Nanobody design against a Bacillota mRNA interferase

Target, an mRNA interferase from Bacillota: MMIKRGDVYYADLAGVKGSEQGGIRPVVVVQNDKGNRYSKTIIVAPISKKMSKPPIPTHVIFSNSALSYVSMILCEQLRTIDKSRLGQWICTLDKKTMEKIDHAIMVSLSL

Starting binder, a 124-residue nanobody (VHH): EVQLVESGGGLVQPGGSLRLSCAASGFTFSHYLMSWVRQAPGKGLEWIGRINVFGYTDYNPSLESLVTISRDNSKNTLYLQMNSLRAEDTATYYCARDKPGNILSRSPDGLDVWGQGTTVTVSS

A model of the two together, with the target as the first chain:
């Protein structure tokens, strides 16, 4: 099974400080598929439970039946992780959600 | 129907090697982390190791030199290779599926589906 852009996995995001998203949590793969195939690392955005706090432009809201809560993708907290940090596959995001993620990443990086 | 079926157990001489197989069915095998656990007669469960969806392994440090875990996602099969076996390795060996989100636990408590086990006896 090959990692694809838009796949959501559990991942171990240990080694964080302060407001960085850490712990075992869902992540979405945002790295291009050539990188996903050939690199030992992948670039991911962490996923958290949607809270009452208003989202910012780098947040993408989504729902999927494989997660028990309305979720928020934190495109301002992009992280490179080793593939050994990946756990179970959860789902693959649809095209519309990935287009919103593309835009949120551009906002995060001023592109 | 989610099932795990171990095979390959039996009698082996000290110093010998054995490869156990675990056939998985009823779920998408390639999406799950998988573990091996053993239970020696009269003893508790001992977690052996785990393999993630991409083949990266995490072993019980006390068994790391004895075992190699591998998987073949095209055959829905998990493997345990054991080398240099001793009498203390006599046990029932279980294939198990890790609970979703269990990446780090090195204990049987993190496992949600179990096979029936296959018995390995190391004796002259």
């Amino acid at each position: 099974m090959m990692i694809k852009r838009g796949d959501v996995y559990y991942a171990d995001l240990a080694g964080v400080k302060g407001s960085e998203q850490g712990g075992i949590r869902p992540v979405v793969v945002v790295q291009n598929d050539k990188g996903n195939r050939y690199s030992k690392t992948i670039i991911v955005a962490p996923i958290s439970k949607k809270m009452s706090k208003p989202p910012i432009p780098t947040h993408v809201i989504f729902s999927n039946s494989a997660l028990s809560y309305v979720s928020m993708i934190l495109c301002e907290q992009l992280r490179t992780i080793d593939k050994s940090r990946l756990g179970q596959w959860i789902c693959t995001l649809d095209k519309k959600t990935m287009e919103k993620i593309d835009h949120a990443i551009m906002v995060s990086l001023s592109l | 129907e989610v099932q795990l079926v171990e095979s390959g157990g039996g009698l082996v001489q000290p110093g010998g090697s054995l490869r156990l197989s675990c056939a998985a069915s009823g779920f998408t095998f390639s999406h799950y982390l998988m573990s091996w656990v053993r239970q020696a007669p009269g003893k508790g469960l001992e977690w052996i190791g785990r393999i993630n969806v991409f083949g990266y392994t995490d072993y019980n440090p006390s068994l790391e030199s004895l075992v190699t875990i591998s998987r073949d996602n095209s055959k829905n099969t998990l493997y345990l290779q054991m080398n240099s076996l001793r009498a203390e390795d006599t046990a029932t060996y279980y294939c198990a599926r890790d609970k979703p989100g269990n990446i780090l636990s090195r204990s049987p408590d993190g496992l949600d589906v179990w096979g029936q086990g296959t018995t390995v006896t190391v004796s002259s």

The site comprised the target's N-terminal Met1 and Ile3, strand residues Tyr9 to Asp12, Ile24 and Asp82, helical Lys83 to Arg85, and the loop from Leu86 to Trp89. Initially, the binder's CDR1 lay along that loop, CDR2 met the helix and the patch around Tyr9, and CDR3 reached the strands. Numbering is sequential along each chain and follows no antibody scheme. All structures and binding effects here were computed, and none was measured.

In trial 1, the I103N variant was predicted to bind far less tightly than the starting design. Binder Ile103 in CDR3 had nestled against target Tyr10, Ala11, Asp12, Ile24 and Gly87, whereas the variant could not be placed reliably. A polar amide probably suited this largely nonpolar surface poorly.

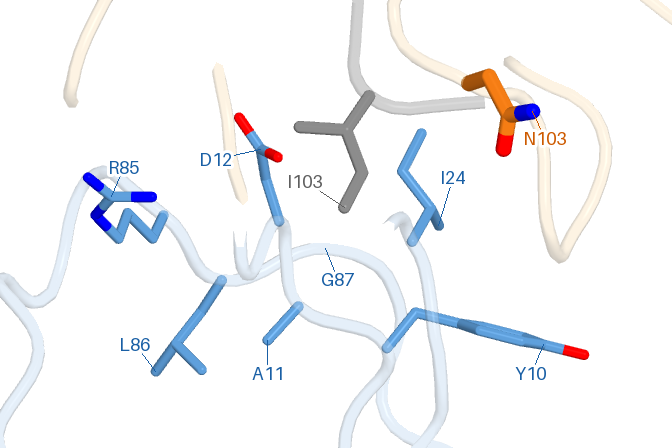
I103N, overlaid on the earlier pose, with the old side chain in gray, the new one in orange, and target residues including Tyr10, Asp12 and Ile24 in blue. Here and below, any dashes link polar atoms that lie close in one sampled model; a bond that most other predictions lack is treated as absent in the text.

Following Y32H in trial 2, the target was expected to be bound better than by the starting design. In CDR1, Tyr32 had rested against target Gln88, which the smaller histidine only grazed. That reduced contact did not explain the gain. The mutation was carried forward.

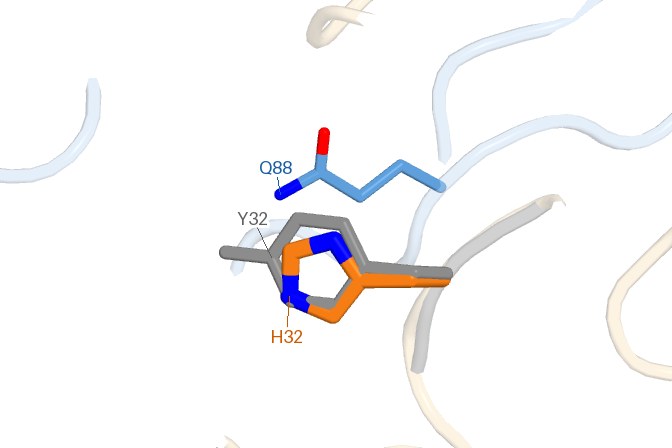
Y32H beside target Gln88.

In trial 3, the predicted affinity of S30I/N52K came out ahead of the best design so far. In CDR1, Ile30 settled against target Met1, which serine had hardly reached. In CDR2, Asn52 had hydrogen-bonded to the backbone of target Lys83 and Leu86, while the longer Lys52 bonded to that of Ser84. Binder Leu33 and Val53 also picked up contacts with target Gln88 and Gly87, respectively. Either the nonpolar packing or the relocated bond could have helped, and both mutations were kept.

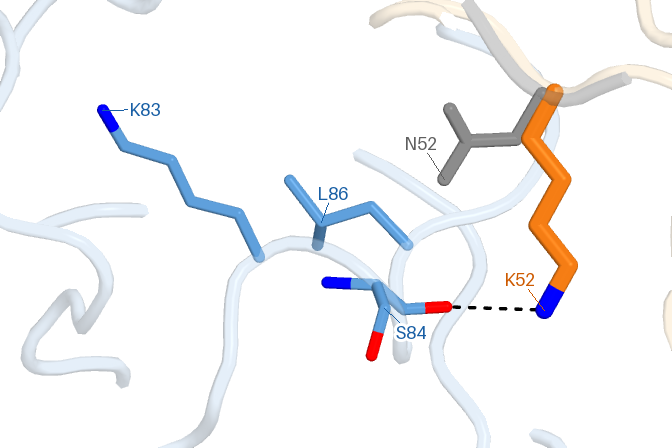
N52K with target Lys83, Ser84 and Leu86.

The Y56E/L104R change in trial 4 seemed to hurt modelled binding and was dropped. In CDR2, Glu56 kept tyrosine's contact with target Ser84 but lost Lys83. In CDR3, Arg104 formed a salt bridge with target Asp12 but gave up leucine's contact with Ile24. The contacts just gained by binder Leu33 and Val53 also disappeared. The new charge pair apparently did not make up for the lost packing.

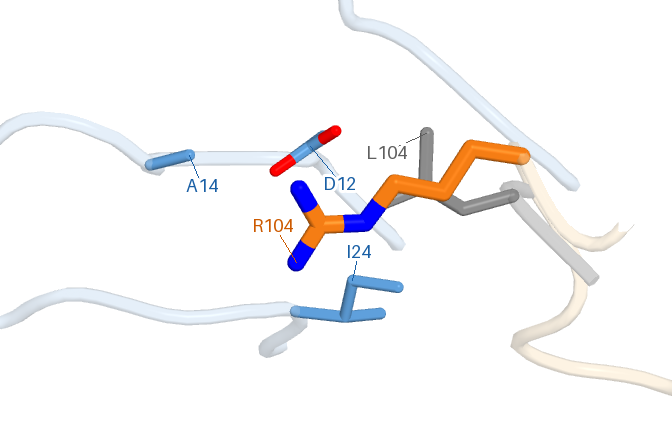
L104R with target Asp12, Ala14 and Ile24.

V53T, in trial 5, appeared to impair predicted binding. Val53 in CDR2 had lain against target Tyr9 and Gly87, but threonine only brushed Gly87, and neighbouring binder Phe54 lost target Leu86. Since the two side chains are similar in size, the likely cost was a hydroxyl replacing a methyl on a nonpolar surface. Valine stayed.

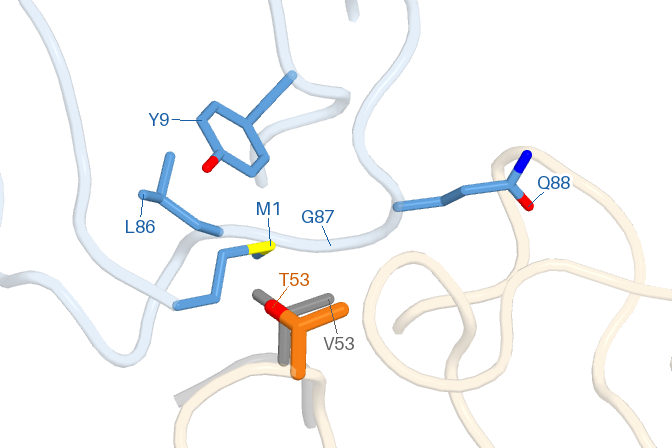
V53T with target residues including Tyr9, Leu86 and Gly87.

Carrying F54H/I103D in trial 6, the modelled complex appeared far less stable than that of the best design so far. In CDR2, His54 kept phenylalanine's contacts with target Met1, Ile3, Tyr9 and Leu86, adding hydrogen bonds to Tyr9 and the Met1 backbone. Binder Asp103 merely skimmed the surface isoleucine had covered, and Ile30 and Val53 lost target Met1 and Gly87, respectively. Given trial 1, the charge at 103 was the likelier cause. Neither mutation was kept.

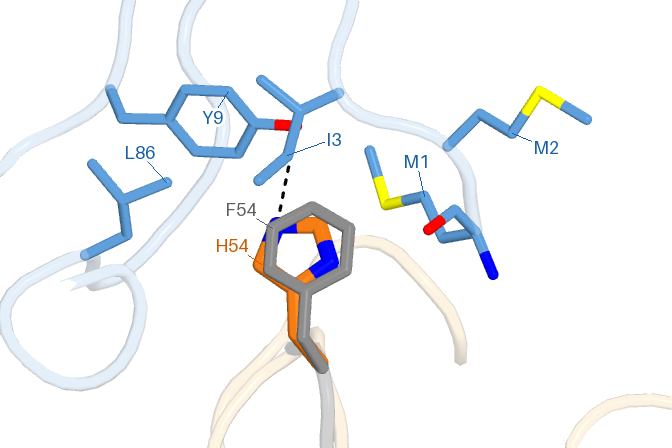
F54H with target Met1, Met2, Ile3, Tyr9 and Leu86.

In trial 7, the I30E/L33N variant was predicted to bind much less tightly than the best design so far and was discarded. Binder Glu30 still lay against target Met1, but Asn33, also in CDR1, scarcely reached target Gly87 and Gln88, which leucine had covered. The contacts pointed to the shorter, polar residue at 33, though this trial did not isolate it.

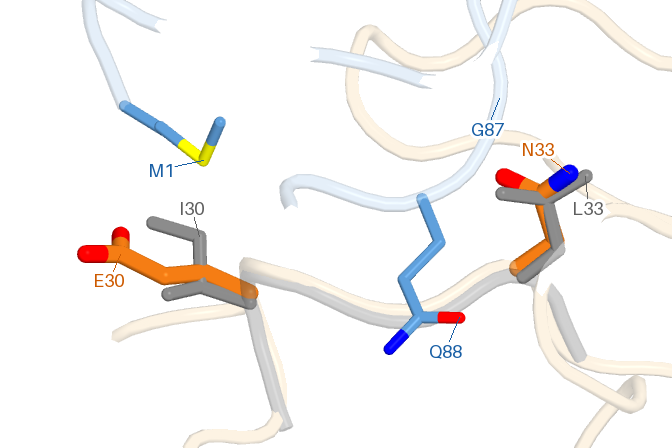
I30E/L33N with target Met1, Gly87 and Gln88.

Following F54W/K99Q in trial 8, the target was expected to be bound worse, so the pair was dropped. Binder Trp54 contacted target Met1, Met2 and Ile3 but left Tyr9 and Leu86, perhaps because of its bulk. Position 99 in CDR3 remained marginal to target Gln88. Binder Pro100 gained target Tyr10, while binder Val53 and Ile103 lost target Gly87 and Asp12, respectively.

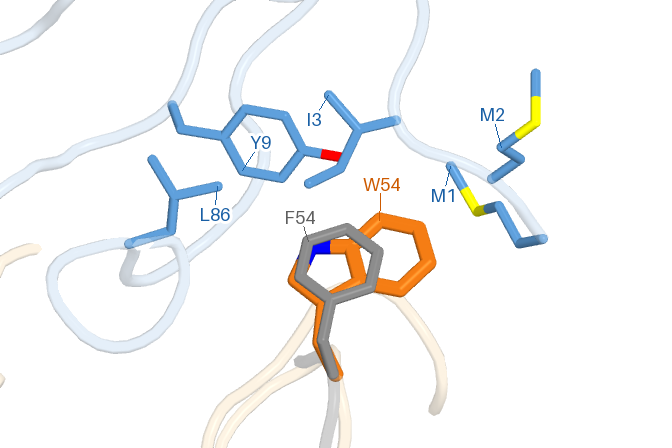
F54W with target Met1, Met2, Ile3, Tyr9 and Leu86.

In trial 9, the computed affinity of F54L/D98E came out about even with the best design so far, which was retained. Binder Leu54 kept target Ile3 and exchanged the ring's other contacts for Lys83, while binder Val53 lost target Gly87. Either acid at CDR3 position 98 only grazed target Gln88. The aromatic ring at 54 thus looked dispensable.

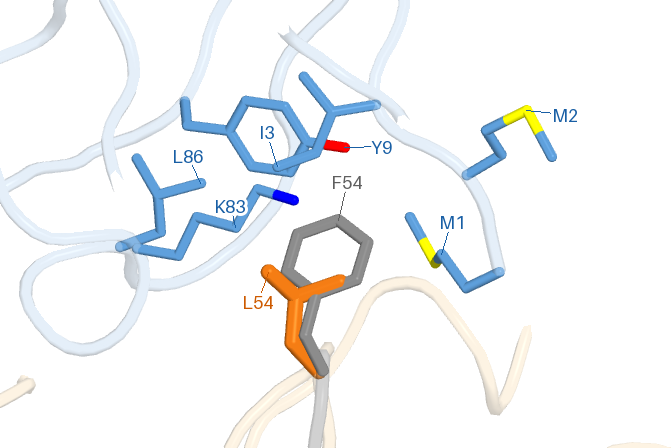
F54L with target residues including Ile3, Tyr9 and Lys83.

The F54Q change in trial 10 seemed to do little to predicted binding and was not adopted. Binder Gln54 touched target Ile3 and hydrogen-bonded to the Met1 backbone. That bond may have offset the loss of the ring's other contacts, and of binder Ile30 and Val53 packing against target Met1 and Gly87.

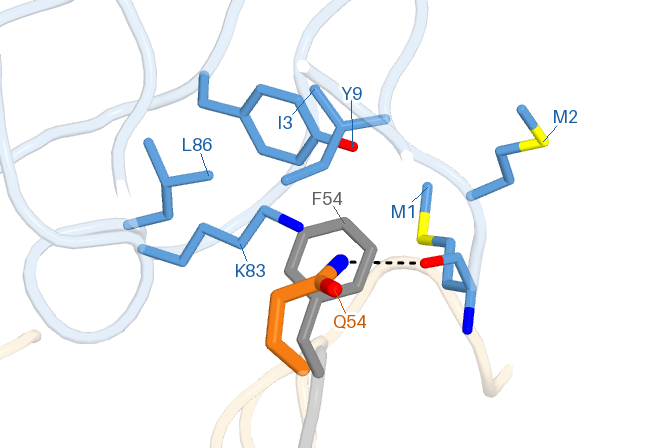
F54Q with target residues including Met1, Ile3 and Tyr9.

Y56R, in trial 11, appeared to impair modelled binding severely. Binder Tyr56 had leaned on target Lys83 and Ser84, and arginine kept only Ser84. It probably both removed a flat surface for the lysine's carbon chain and brought positive charge to an already basic helix. Tyrosine stayed.

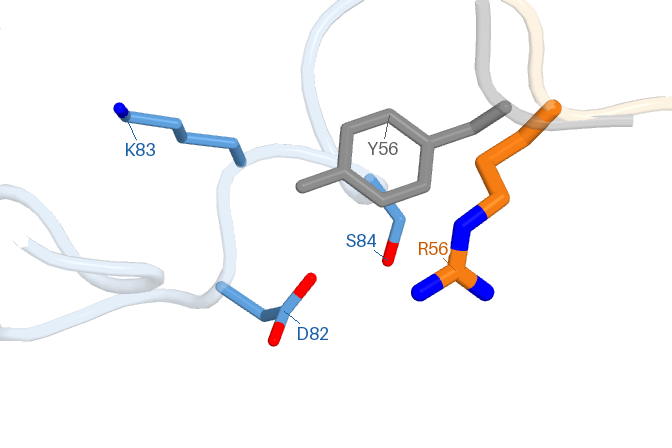
Y56R with target Asp82, Lys83 and Ser84.

Carrying F54T/K99T in trial 12, the computed complex appeared much less stable, and the pair was discarded. The short binder Thr54 met target Lys83 and Leu86 but no longer Met1, Ile3 or Tyr9, and binder Ile30 also lost Met1. Binder Thr99, like lysine, hardly reached target Gln88. Uncovering the target's N-terminal patch was a plausible cause, although an effect of position 99 on CDR3 shape could not be excluded.

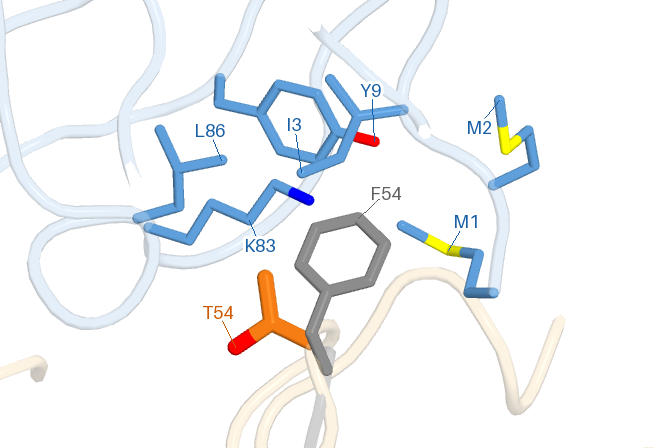
F54T with target residues including Met1, Ile3, Lys83 and Leu86.

In trial 13, the K52W/P100A variant was predicted to bind far less tightly than the best design so far. Binder Lys52 had bonded to the backbone of target Ser84, and Pro100 in CDR3 had rested on target Gln88. No dependable binding arrangement emerged for the variant, so crowding by tryptophan and a looser loop without proline remained guesses. Neither mutation was kept.

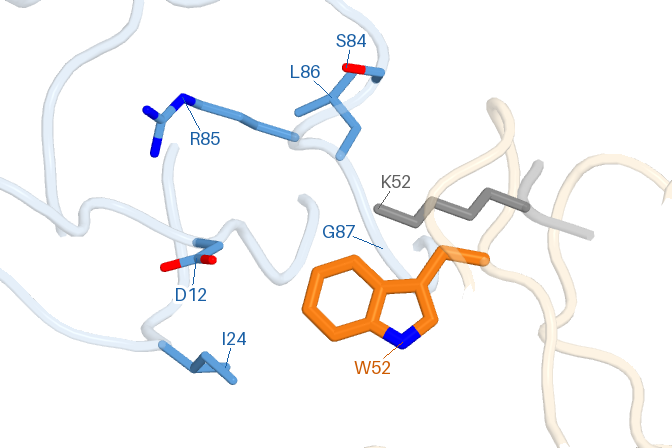
K52W with target residues including Ser84, Arg85 and Leu86.

Following V53L/F54L in trial 14, the target was expected to be bound better than by the best design so far. Binder Leu53 kept valine's contacts with target Tyr9 and Gly87 and extended to Met1. Binder Leu54 held Met1 and traded target Ile3, Tyr9 and Leu86 for Lys83, while binder Leu33 lost target Gln88. Trial 9 suggested that F54L offered little itself, but the two leucines may have worked together. Both were carried forward.

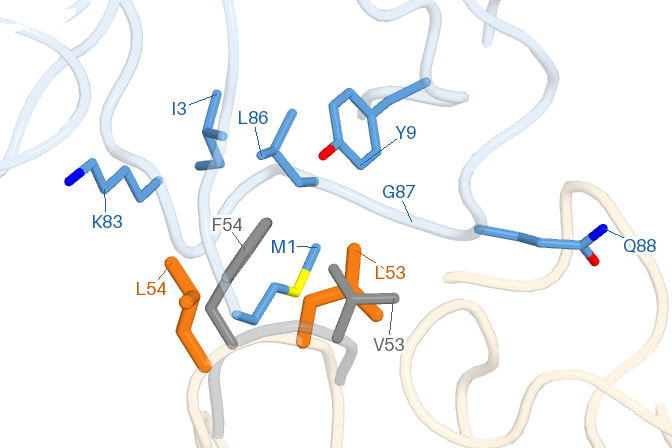
V53L/F54L with target residues including Met1, Tyr9, Lys83 and Gly87.

In trial 15, the predicted affinity of L33Q came out far behind the best design so far. Binder Gln33 lay against target Gln88 instead of Gly87. Binder Lys99 and Gly101 gained backbone hydrogen bonds to Gln88, but binder His32 and Pro100 lost their packing against it, and binder Leu104 lost target Asp12. Nonpolar cover over the glycine seemed to matter more than the added bonds, and leucine stayed.

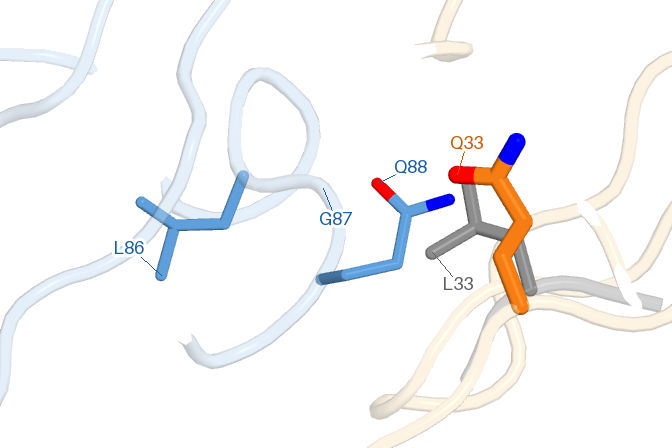
L33Q with target Leu86, Gly87 and Gln88.

The H32Y/L54F change in trial 16 seemed to hurt computed binding and was dropped. Binder Tyr32 rested on target Gln88, as histidine by then did. Binder Phe54 kept target Met1, regained Ile3 and Tyr9 and left Lys83, while binder Leu53 lost Met1. The ring may have displaced its neighbour, but the pair also undid the favourable mutation of trial 2.

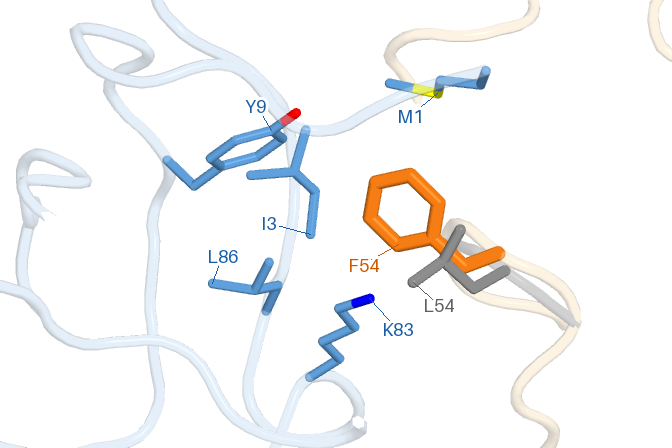
L54F with target Met1, Ile3, Tyr9, Lys83 and Leu86.

I30E, in trial 17, appeared to have essentially no effect on predicted binding, and isoleucine was retained. Binder Glu30 only brushed target Met1, so isoleucine's closer contact seemed dispensable in this design. That strengthened the case against L33N in trial 7, although CDR2 had changed since.

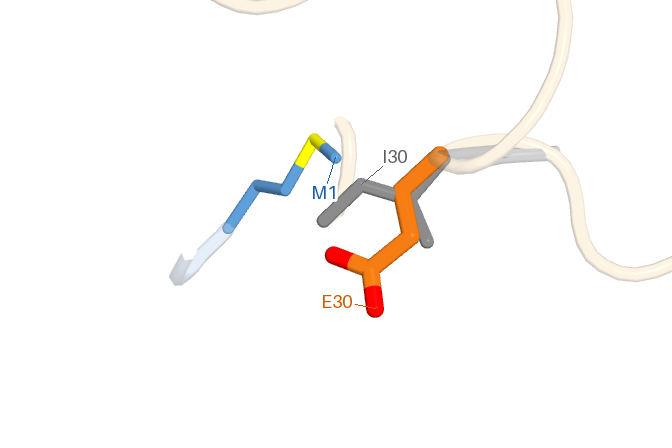
I30E beside target Met1.

The best design overall came from trial 14 and carried S30I/Y32H/N52K/V53L/F54L. It was predicted to bind far better than the start, with a confidently modelled interface.

Final sequence: EVQLVESGGGLVQPGGSLRLSCAASGFTFIHHLMSWVRQAPGKGLEWIGRIKLLGYTDYNPSLESLVTISRDNSKNTLYLQMNSLRAEDTATYYCARDKPGNILSRSPDGLDVWGQGTTVTVSS

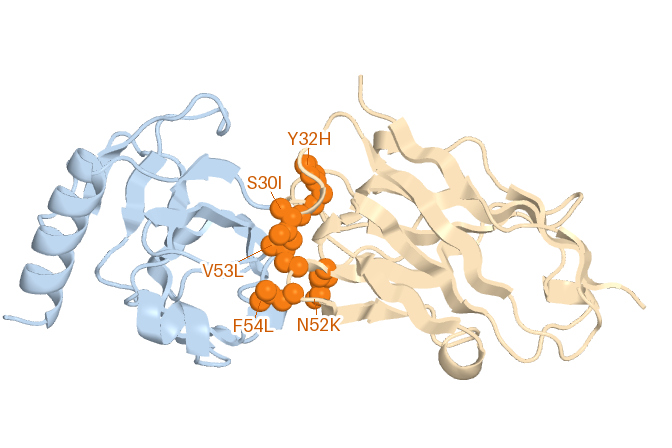
The whole final complex, with the target in pale blue, the binder in pale orange, and side chains that differ from the start as orange spheres.

The predictions favoured a binder that covered this target with nonpolar side chains: Ile103 on the target's strands, Leu33 over target Gly87, and an aliphatic residue at 53 against target Tyr9, best as leucine paired with Leu54. They also favoured Tyr56 against target Lys83 and Ser84, and histidine over tyrosine at 32. Binder Lys52, Pro100 and Leu104 contacted target Ser84, Gln88 and Asp12 with Ile24, respectively, but were changed only in pairs, and the backbone bond from binder His31 to target Trp89 went untested. Binder position 30 tolerated glutamate, and 54 tolerated glutamine. The predictions argued against polar replacements at 33, 53 and 103, against arginine at 56, and against counting on a new hydrogen bond or salt bridge to repay lost packing.